The target is a dodecin domain-containing protein.

Target sequence: MVQESVYRAIELVGSSPIGWEDAAKNAIDTAHKSIWNLRIARVAELDAKLDEKGNIILYRIKLRISLKYEDWKTDLGWKVPKGDAAEPLC

Starting nanobody, numbered sequentially like the target: QVQLQESGGGLVQPGGSLRLSCAASGDVFNIALIGWYRQSPGKQRELVATISSRGSTNHVYSVKGRFTISRENAKNAWYLQMNSLKPEDTGVYYCHAVLYDVRFSWGQGTQVTVSS

Structure prediction before any mutation:
């Protein structure tokens, strides 16, 4: 099926004192809590924050994330949680 | 997926040199950054040096001027040239890949021992 898709690109910077893998996980986990239509994540930048002695104190990873507009009934690309949350009346 | 294999470790006297190699196979064009890490006994794994897919390098202060990270694109291989080795450089050295599609891979490690 060919379907017109609208994608929104956002950038997130994840961080971690442990390493870039954990920094990426933190960013993606946080985004996933609010957005369920994540389609593509790509590494845009990697850097590290140093202290005065040159030790790495924080690993940072910038992710460019694309998300798809999921529901033809809404244009936000996200939904309220299904528990006791009500979907918006359109 | 990317597989990494380190080699070139060994026993060396203080002041000596070693060259570590990291060979990659699989989805190697997807590698955004290669890092070398080391783990001394009883300590956490720590970053030593990095090289990006564009060739930008960084080294931590403790090895700057002594270690040099490089790569050879024709062989999908990365190197860590270690000069002026000290006993505190002893540990297991790991190659690590950050992939553009936000996947990660570790090698199995190669032992470096610097002692008299």
């Amino acid at each position: 099926m060919v379907q017109e898709s609208v994608y929104r690109a956002i950038e997130l910077v994840g961080s971690s004192p442990i390493g870039w893998e954990d920094a990426a996980k933190n960013a993606i986990d946080t985004a996933h809590k609010s957005i369920w239509n994540l389609r593509i994540a790509r590494v845009a930048e990697l850097d590290a924050k140093l202290d005065e002695k040159g030790n790495i104190i924080l690993y940072r990873i910038k992710l460019r994330i694309s998300l798809k507009y999921e529901d033809w009934k809404t244009d936000l690309g996200w939904k309220v949680p299904k528990g006791d949350a009500a979907e918006p009346l359109c | 997926q990317v597989q990494l294999q380190e080699s070139g470790g060994g026993l060396v006297q203080p002041g000596g040199s070693l060259r570590l190699s990291c060979a990659a196979s699989g989805d190697v064009f997807n590698i955004a950054l290669i890092g070398w890490y080391r783990q001394s006994p009883g300590k956490q794994r720590e970053l030593v040096a990095t090289i990006s897919s564009r060739g930008s390098t960084n080294h931590v202060y403790s090895v700057k001027g002594r270690f040099t990270i490089s790569r050879e694109n024709a062989k999908n291989a990365w190197y860590l040239q270690m000069n002026s080795l000290k006993p505190e450089d002893t540990g297991v050295y790991y190659c690590h890949a950050v992939l553009y599609d936000v996947r990660f891979s570790w090698g199995q490690g190669t032992q470096v021992t610097v002692s008299s």

The structures and binding effects that follow, however plausible, are computed predictions rather than measurements.

## Round 1: Y100G and F104E

May I ask whether Y100G with F104E is bad news for binding?

Prediction: Yes, very bad news. In the starting design, our baseline, the binder's CDR3 rests Tyr100 against target Arg42 and Phe104 against target Trp20, Glu21 and Ala24. With both rings gone, no reliable binding arrangement emerges, though we cannot divide the blame.

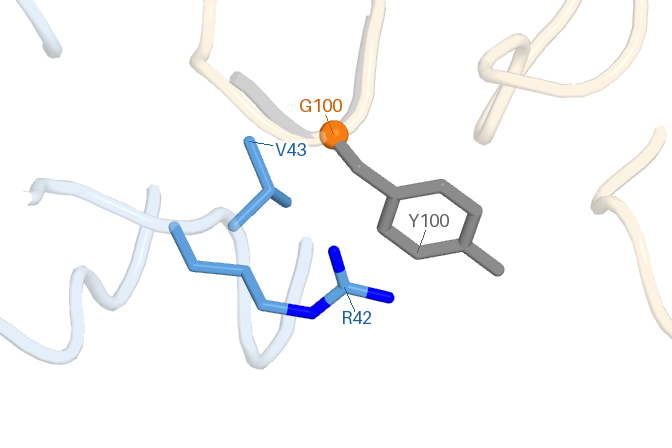
Y100G laid onto the earlier pose near Arg42 and Val43, with the old side chain gray, the new residue orange and target residues blue. In every panel, a dashed line is a polar contact in that particular model; the discussion ignores those that don't recur across predictions.

## Round 2: Y100D

Would you expect Y100D to loosen the binder's hold?

Prediction: Yes, it loosens greatly. Binder Tyr100 lies against target Arg42 and makes a backbone-to-backbone hydrogen bond with target Val43. Aspartate might seem a natural partner for arginine, yet the complex becomes uncertain. A short acid apparently cannot replace the broad ring.

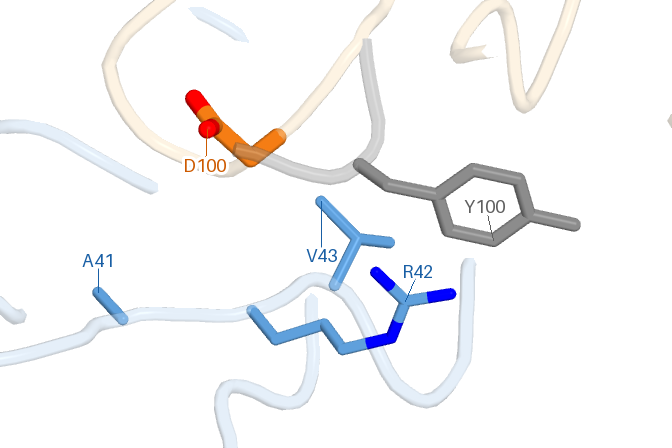
Y100D laid onto the earlier pose near target Ala41, Arg42 and Val43.

## Round 3: L33I and F104L

Is L33I with F104L an upgrade?

Prediction: No, a large downgrade. The binder's CDR1 residue Leu33 sits against target Leu46, and its Phe104 against the helix bearing Trp20. Both replacements are hydrophobic, yet the binder finds no convincing placement. Shape probably matters at one or both sites.

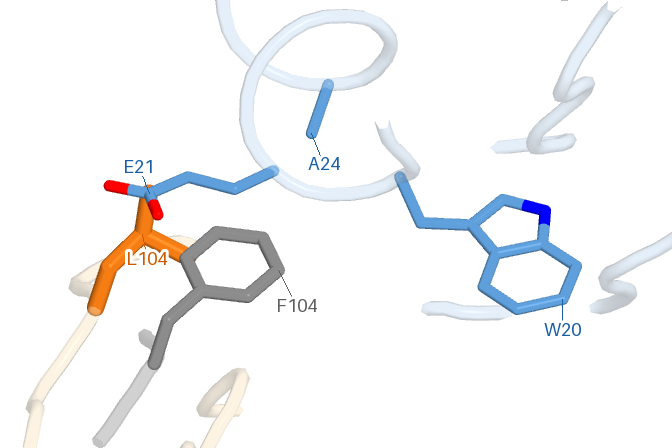
F104L beside target Trp20, Glu21 and Ala24.

## Round 4: Y100Q

If you don't mind my asking, is Y100Q bad news for binding?

Prediction: Yes, it is bad news. Binder Gln100 keeps the backbone hydrogen bond to target Val43 but loses tyrosine's contact with Arg42. This suggests the ring contributes in its own right, perhaps by offering arginine a flat face.

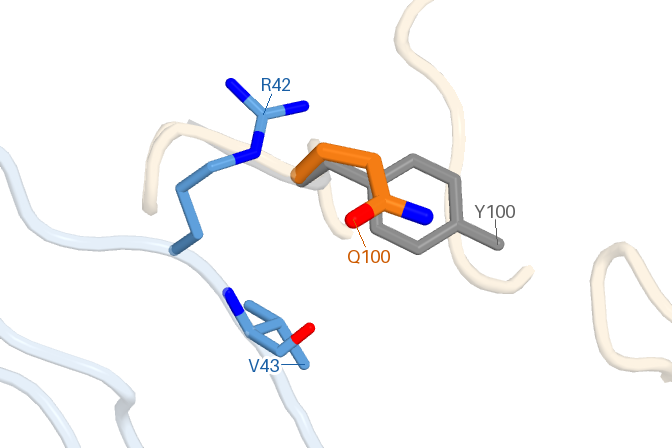
Y100Q beside target Arg42 and Val43.

## Round 5: L99V and F104W

Should L99V with F104W weaken the binder's grip?

Prediction: Yes, severely. In CDR3, Leu99 only grazes target Val43, while Phe104 lies against the target helix. The variant has no dependable pose. Tryptophan may be too bulky, or valine may reshape the loop.

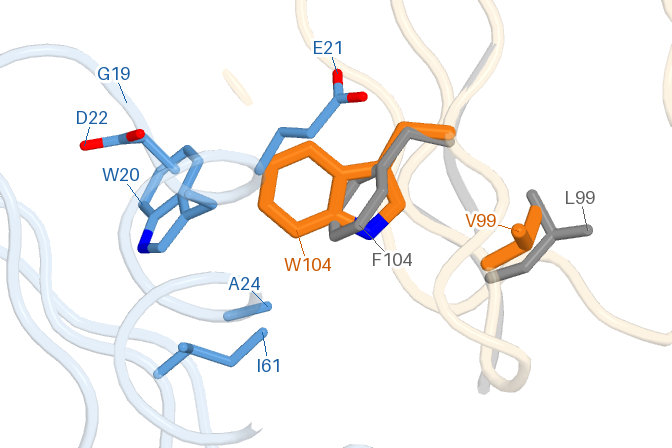
F104W and L99V laid onto the earlier pose, with target residues including Trp20, Glu21 and Ala24.

## Round 6: V98I and D101T

Do V98I and D101T make an upgrade?

Prediction: Yes, an upgrade. In CDR3, Ile98 keeps valine's contact with target Leu46 and also reaches target Trp20, plausibly filling hydrophobic space between them. Binder Thr101 sheds aspartate's charge and, like it, merely brushes target Ala41. Either could be responsible, and both enter the baseline.

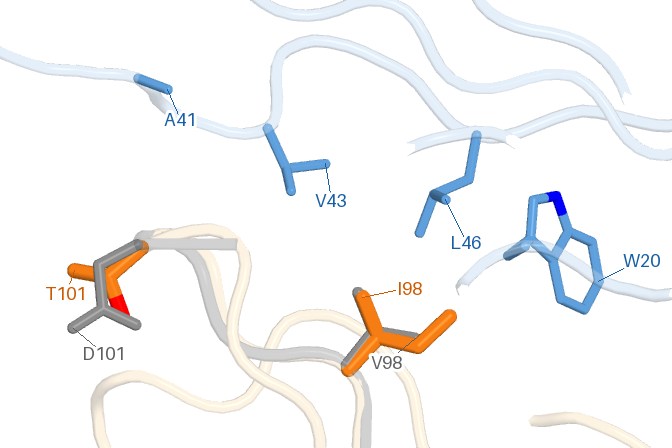
V98I and D101T with target Trp20, Ala41, Val43 and Leu46.

## Round 7: V28T

May I ask whether V28T is bad news for binding?

Prediction: No, neither good nor bad. Neither valine nor the similarly shaped threonine at this CDR1 position makes lasting contact with the target, so the added hydroxyl presumably has little to affect. The baseline keeps valine.

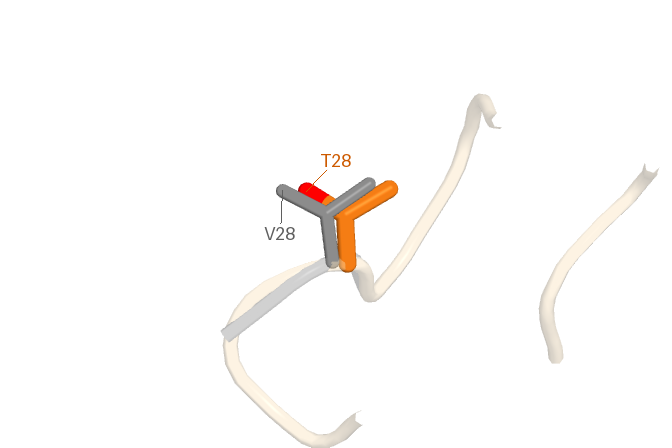
V28T, with no target residue close enough to draw.

## Round 8: V102F

Would you expect V102F to loosen the hold?

Prediction: Yes, it loosens sharply. The binder's CDR3 residue Val102 nestles against Ala41, Arg42 and Leu63 on the target's strands. With phenylalanine, no credible complex emerges, probably because a spot that suits valine cannot hold a ring.

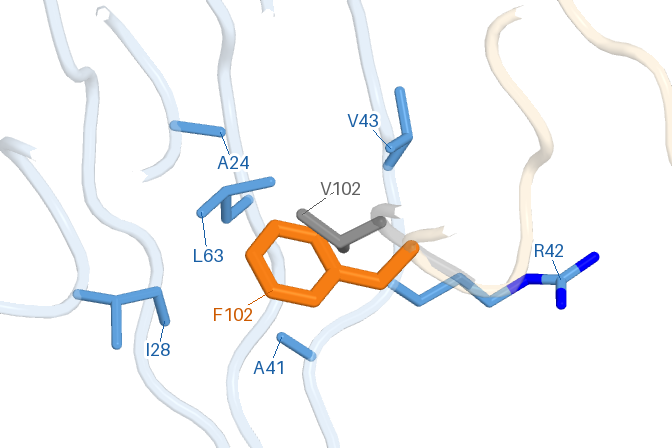
V102F among target residues including Ala41, Arg42 and Leu63.

## Round 9: N58Y

Is N58Y an upgrade?

Prediction: Yes, an upgrade. In CDR2, Asn58 has no consistent target partner. Tyr58 lies against target Ile56 and hydrogen-bonds to the backbone of Gly54 and Ile56, while binder Tyr61 gains a backbone hydrogen bond to target Asn55. A longer side chain with a ring and a hydroxyl seems well suited to this target loop. N58Y joins the baseline.

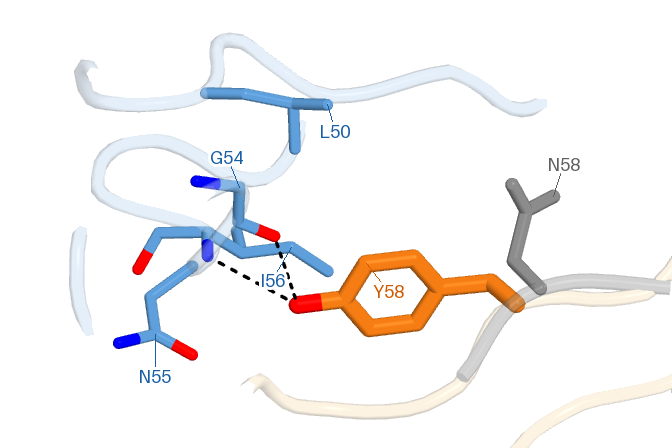
N58Y beside target Leu50, Gly54, Asn55 and Ile56.

## Round 10: F104G

Might I ask whether F104G is bad news for binding?

Prediction: Yes, very bad news. In the current baseline, binder Phe104 covers target Glu21 and Ala24. Glycine leaves no side chain to do so and may make CDR3 floppier. This mutation alone leaves the binder without a trustworthy placement.

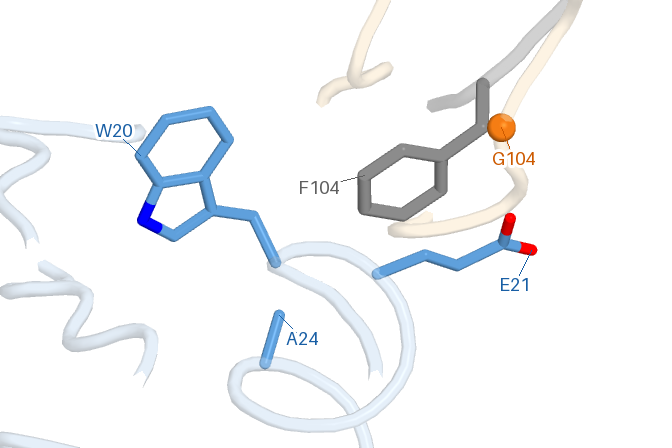
F104G beside target Trp20, Glu21 and Ala24.

## Round 11: N30S

Would N30S slacken the binder's grip?

Prediction: No, the grip is about the same. The binder's CDR1 residue Asn30 just skims target Arg42, and the shorter serine makes no regular contact. That touch evidently adds little, and the baseline stands.

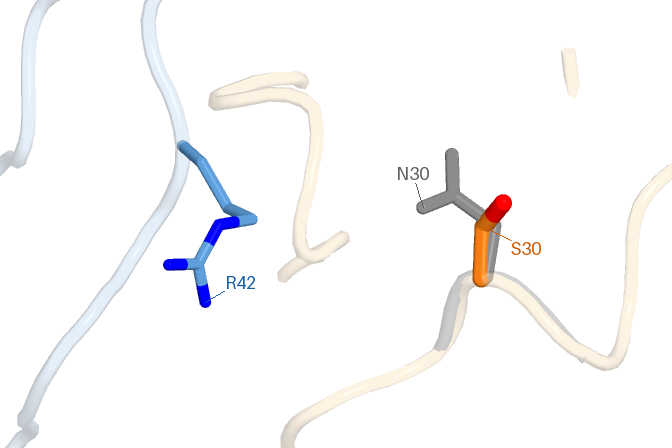
N30S near target Arg42.

## Round 12: N30S and R54S

Is N30S with R54S an upgrade?

Prediction: No, more of a sidegrade. Binder Ser30 again gives up the faint touch on target Arg42. In CDR2, neither Arg54 nor Ser54 engages the target steadily, so that charge appears dispensable. Neither mutation is kept.

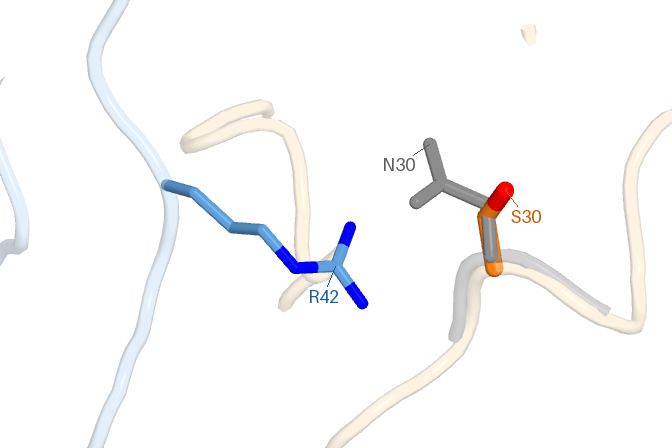
N30S near target Arg42.

## Round 13: Y100K

Could I ask whether Y100K is bad news for binding?

Prediction: Yes, it is bad news. Like glutamine, lysine at binder position 100 preserves the backbone bond to target Val43 and loses the contact with Arg42. Charge repulsion may contribute, but the missing ring better explains why acidic, neutral and basic replacements all suffer.

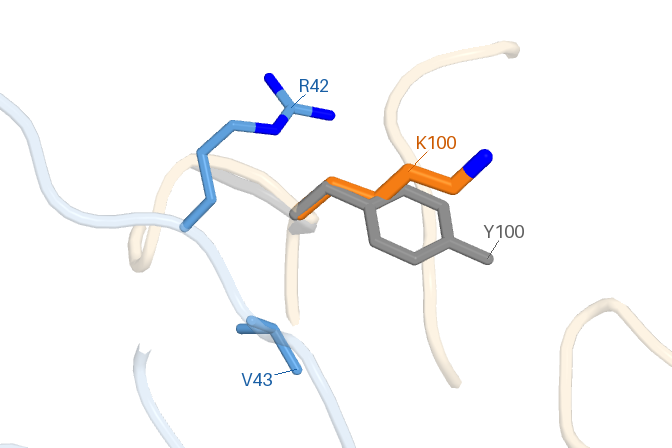
Y100K beside target Arg42 and Val43.

## Round 14: V28T and N30S

Would you expect V28T with N30S to loosen the hold?

Prediction: No, the hold is essentially unchanged. Binder position 28 stays clear of the target, and position 30 loses only its glancing contact with target Arg42. The mutations are as neutral together as apart, and the baseline stays.

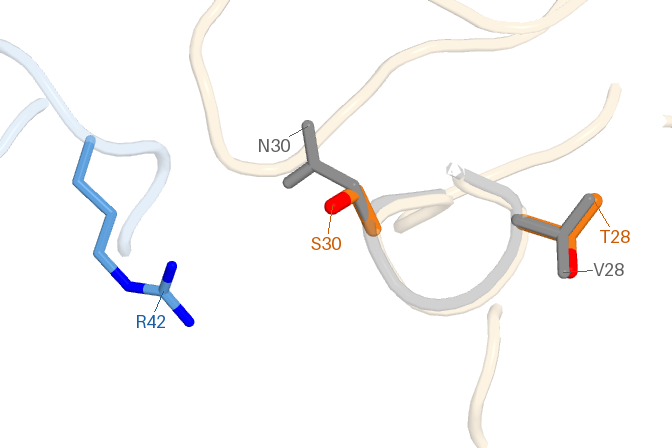
N30S and V28T, with target Arg42.

## Round 15: F104K

Does F104K count as an upgrade?

Prediction: No, a large downgrade. Lysine could in principle pair with target Glu21, but the complex becomes uncertain. A thin, charged chain probably cannot cover Glu21 and Ala24 as the binder's phenylalanine does.

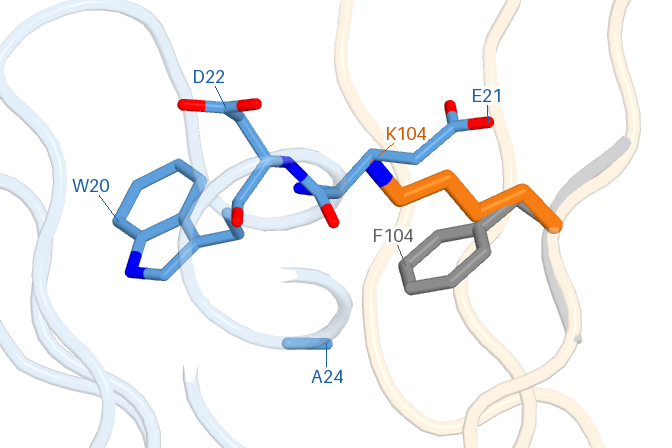
F104K laid onto the earlier pose near target Trp20, Glu21, Asp22 and Ala24.

## Round 16: Y58L and V102L

May I ask whether Y58L with V102L is bad news for binding?

Prediction: Yes, it is bad news. Binder Leu58 lacks tyrosine's hydrogen bonds and only brushes target Ala48 and Ile56. Binder Leu102 keeps target Leu63 but loses Ala41 and Arg42. Elsewhere, the binder's Tyr61 loses its bond to target Asn55 and its Phe104 leaves Ala24, although its Tyr100 now leans on Val43. Both mutated sites give up contacts, so either could be at fault.

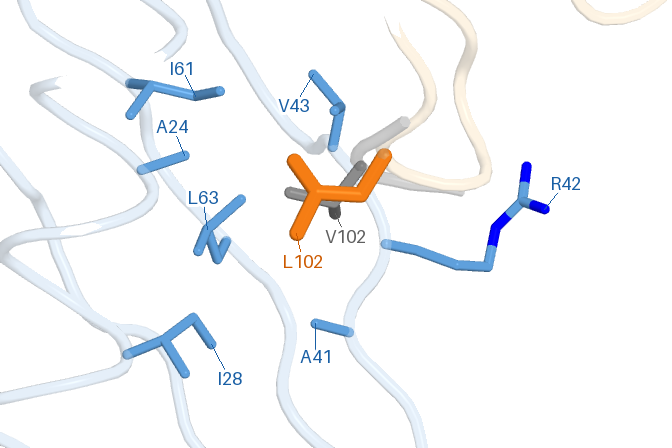
V102L among target residues including Ala41, Arg42 and Leu63.

## Round 17: F104R

Do you expect F104R to loosen the binder's hold?

Prediction: Yes, drastically. The binder's ring against target Glu21 and Ala24 is gone, and no reliable pose remains. Even arginine's flat, positive tip is no substitute, which suggests this site values phenylalanine's fit over a potential salt bridge.

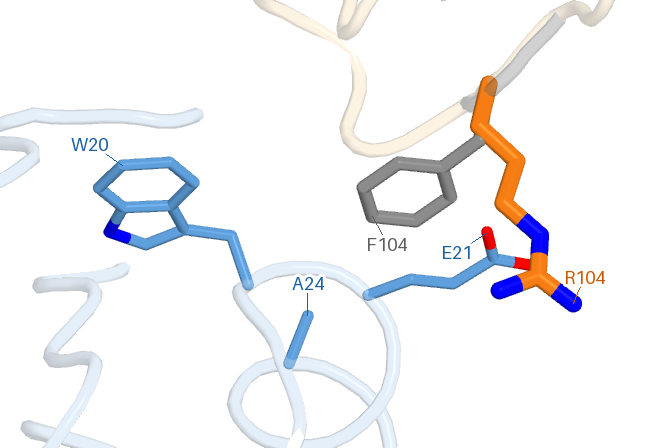
F104R laid onto the earlier pose near target Trp20, Glu21 and Ala24.

## Round 18: L99I and V102I

Is L99I with V102I an upgrade?

Prediction: No, a large downgrade. Binder Ile99 grazes target Val43 as leucine does. Binder Ile102 keeps valine's partners and adds target Ile28, while binder Phe104 regains target Trp20. These contacts do not explain the loss. Crowding at 102 would fit the other enlargements there, but L99I may also matter.

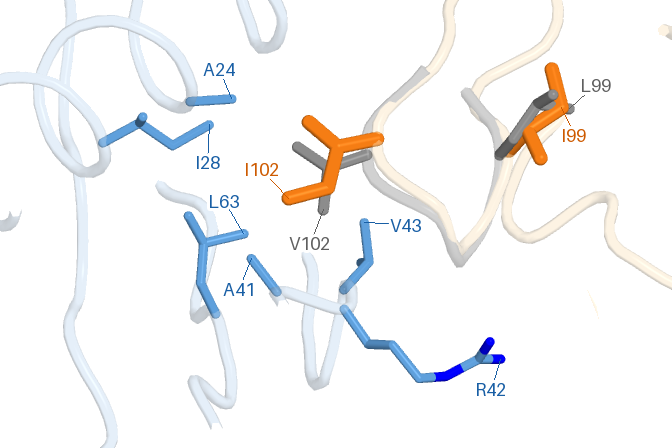
V102I and L99I with target residues including Ile28, Ala41, Arg42, Val43 and Leu63.

## Round 19: T101S

If I may ask, is T101S bad news for binding?

Prediction: No, neither good nor bad. Threonine and serine at binder position 101 both make only slight contact with target Ala41, so the methyl group seems unimportant. The baseline keeps threonine.

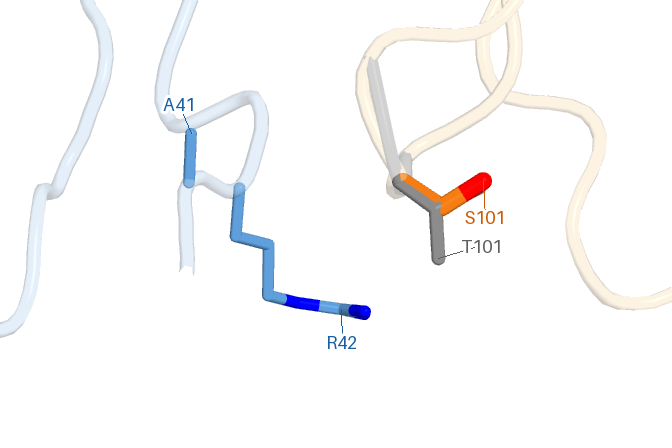
T101S near target Ala41 and Arg42.

## What the target wants

The best design is the round 9 baseline, carrying N58Y, V98I and D101T. It is predicted to bind far better than the start, with moderate confidence in its interface.

Final sequence: QVQLQESGGGLVQPGGSLRLSCAASGDVFNIALIGWYRQSPGKQRELVATISSRGSTYHVYSVKGRFTISRENAKNAWYLQMNSLKPEDTGVYYCHAILYTVRFSWGQGTQVTVSS

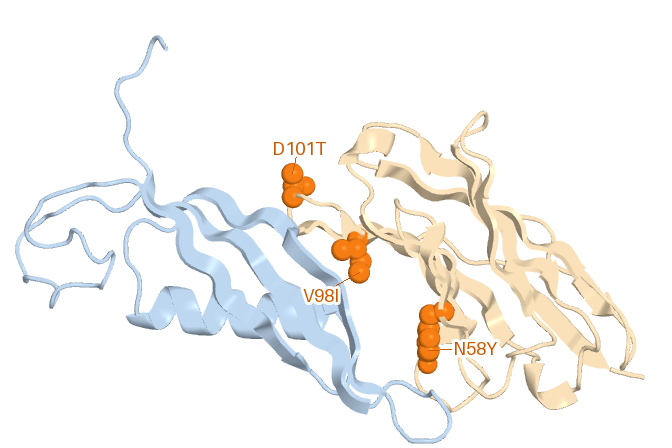
The final complex, with the target pale blue, the binder pale orange and side chains that differ from the start as orange spheres.

The predictions favor a closely fitted, largely hydrophobic CDR3: Ile98 against target Trp20 and Leu46, Tyr100 with its ring on Arg42 and its backbone bonded to Val43, a compact Val102 against Ala41, Arg42 and Leu63, and Phe104 over Glu21 and Ala24. In CDR2, they favor Tyr58, which offers both packing and hydrogen bonds to the target's Gly54–Ile56 loop.

The binder's Leu33 on target Leu46, Leu47 on Trp20 and Tyr59, Thr50 on Trp20, and Tyr61 on Lys53 and Asn55 complete the modelled interface, though none is varied alone. Binder positions 28, 30 and 54 tolerate the small polar replacements tried, and 101 takes threonine or serine.

The predictions argue against trading the rings at binder positions 100 and 104 for charges, even seemingly complementary ones, and against enlarging Val102. They also counsel caution with conservative swaps, since every variant that replaces Leu33, Leu99 or Phe104 fares far worse, even if paired mutations leave the cause open.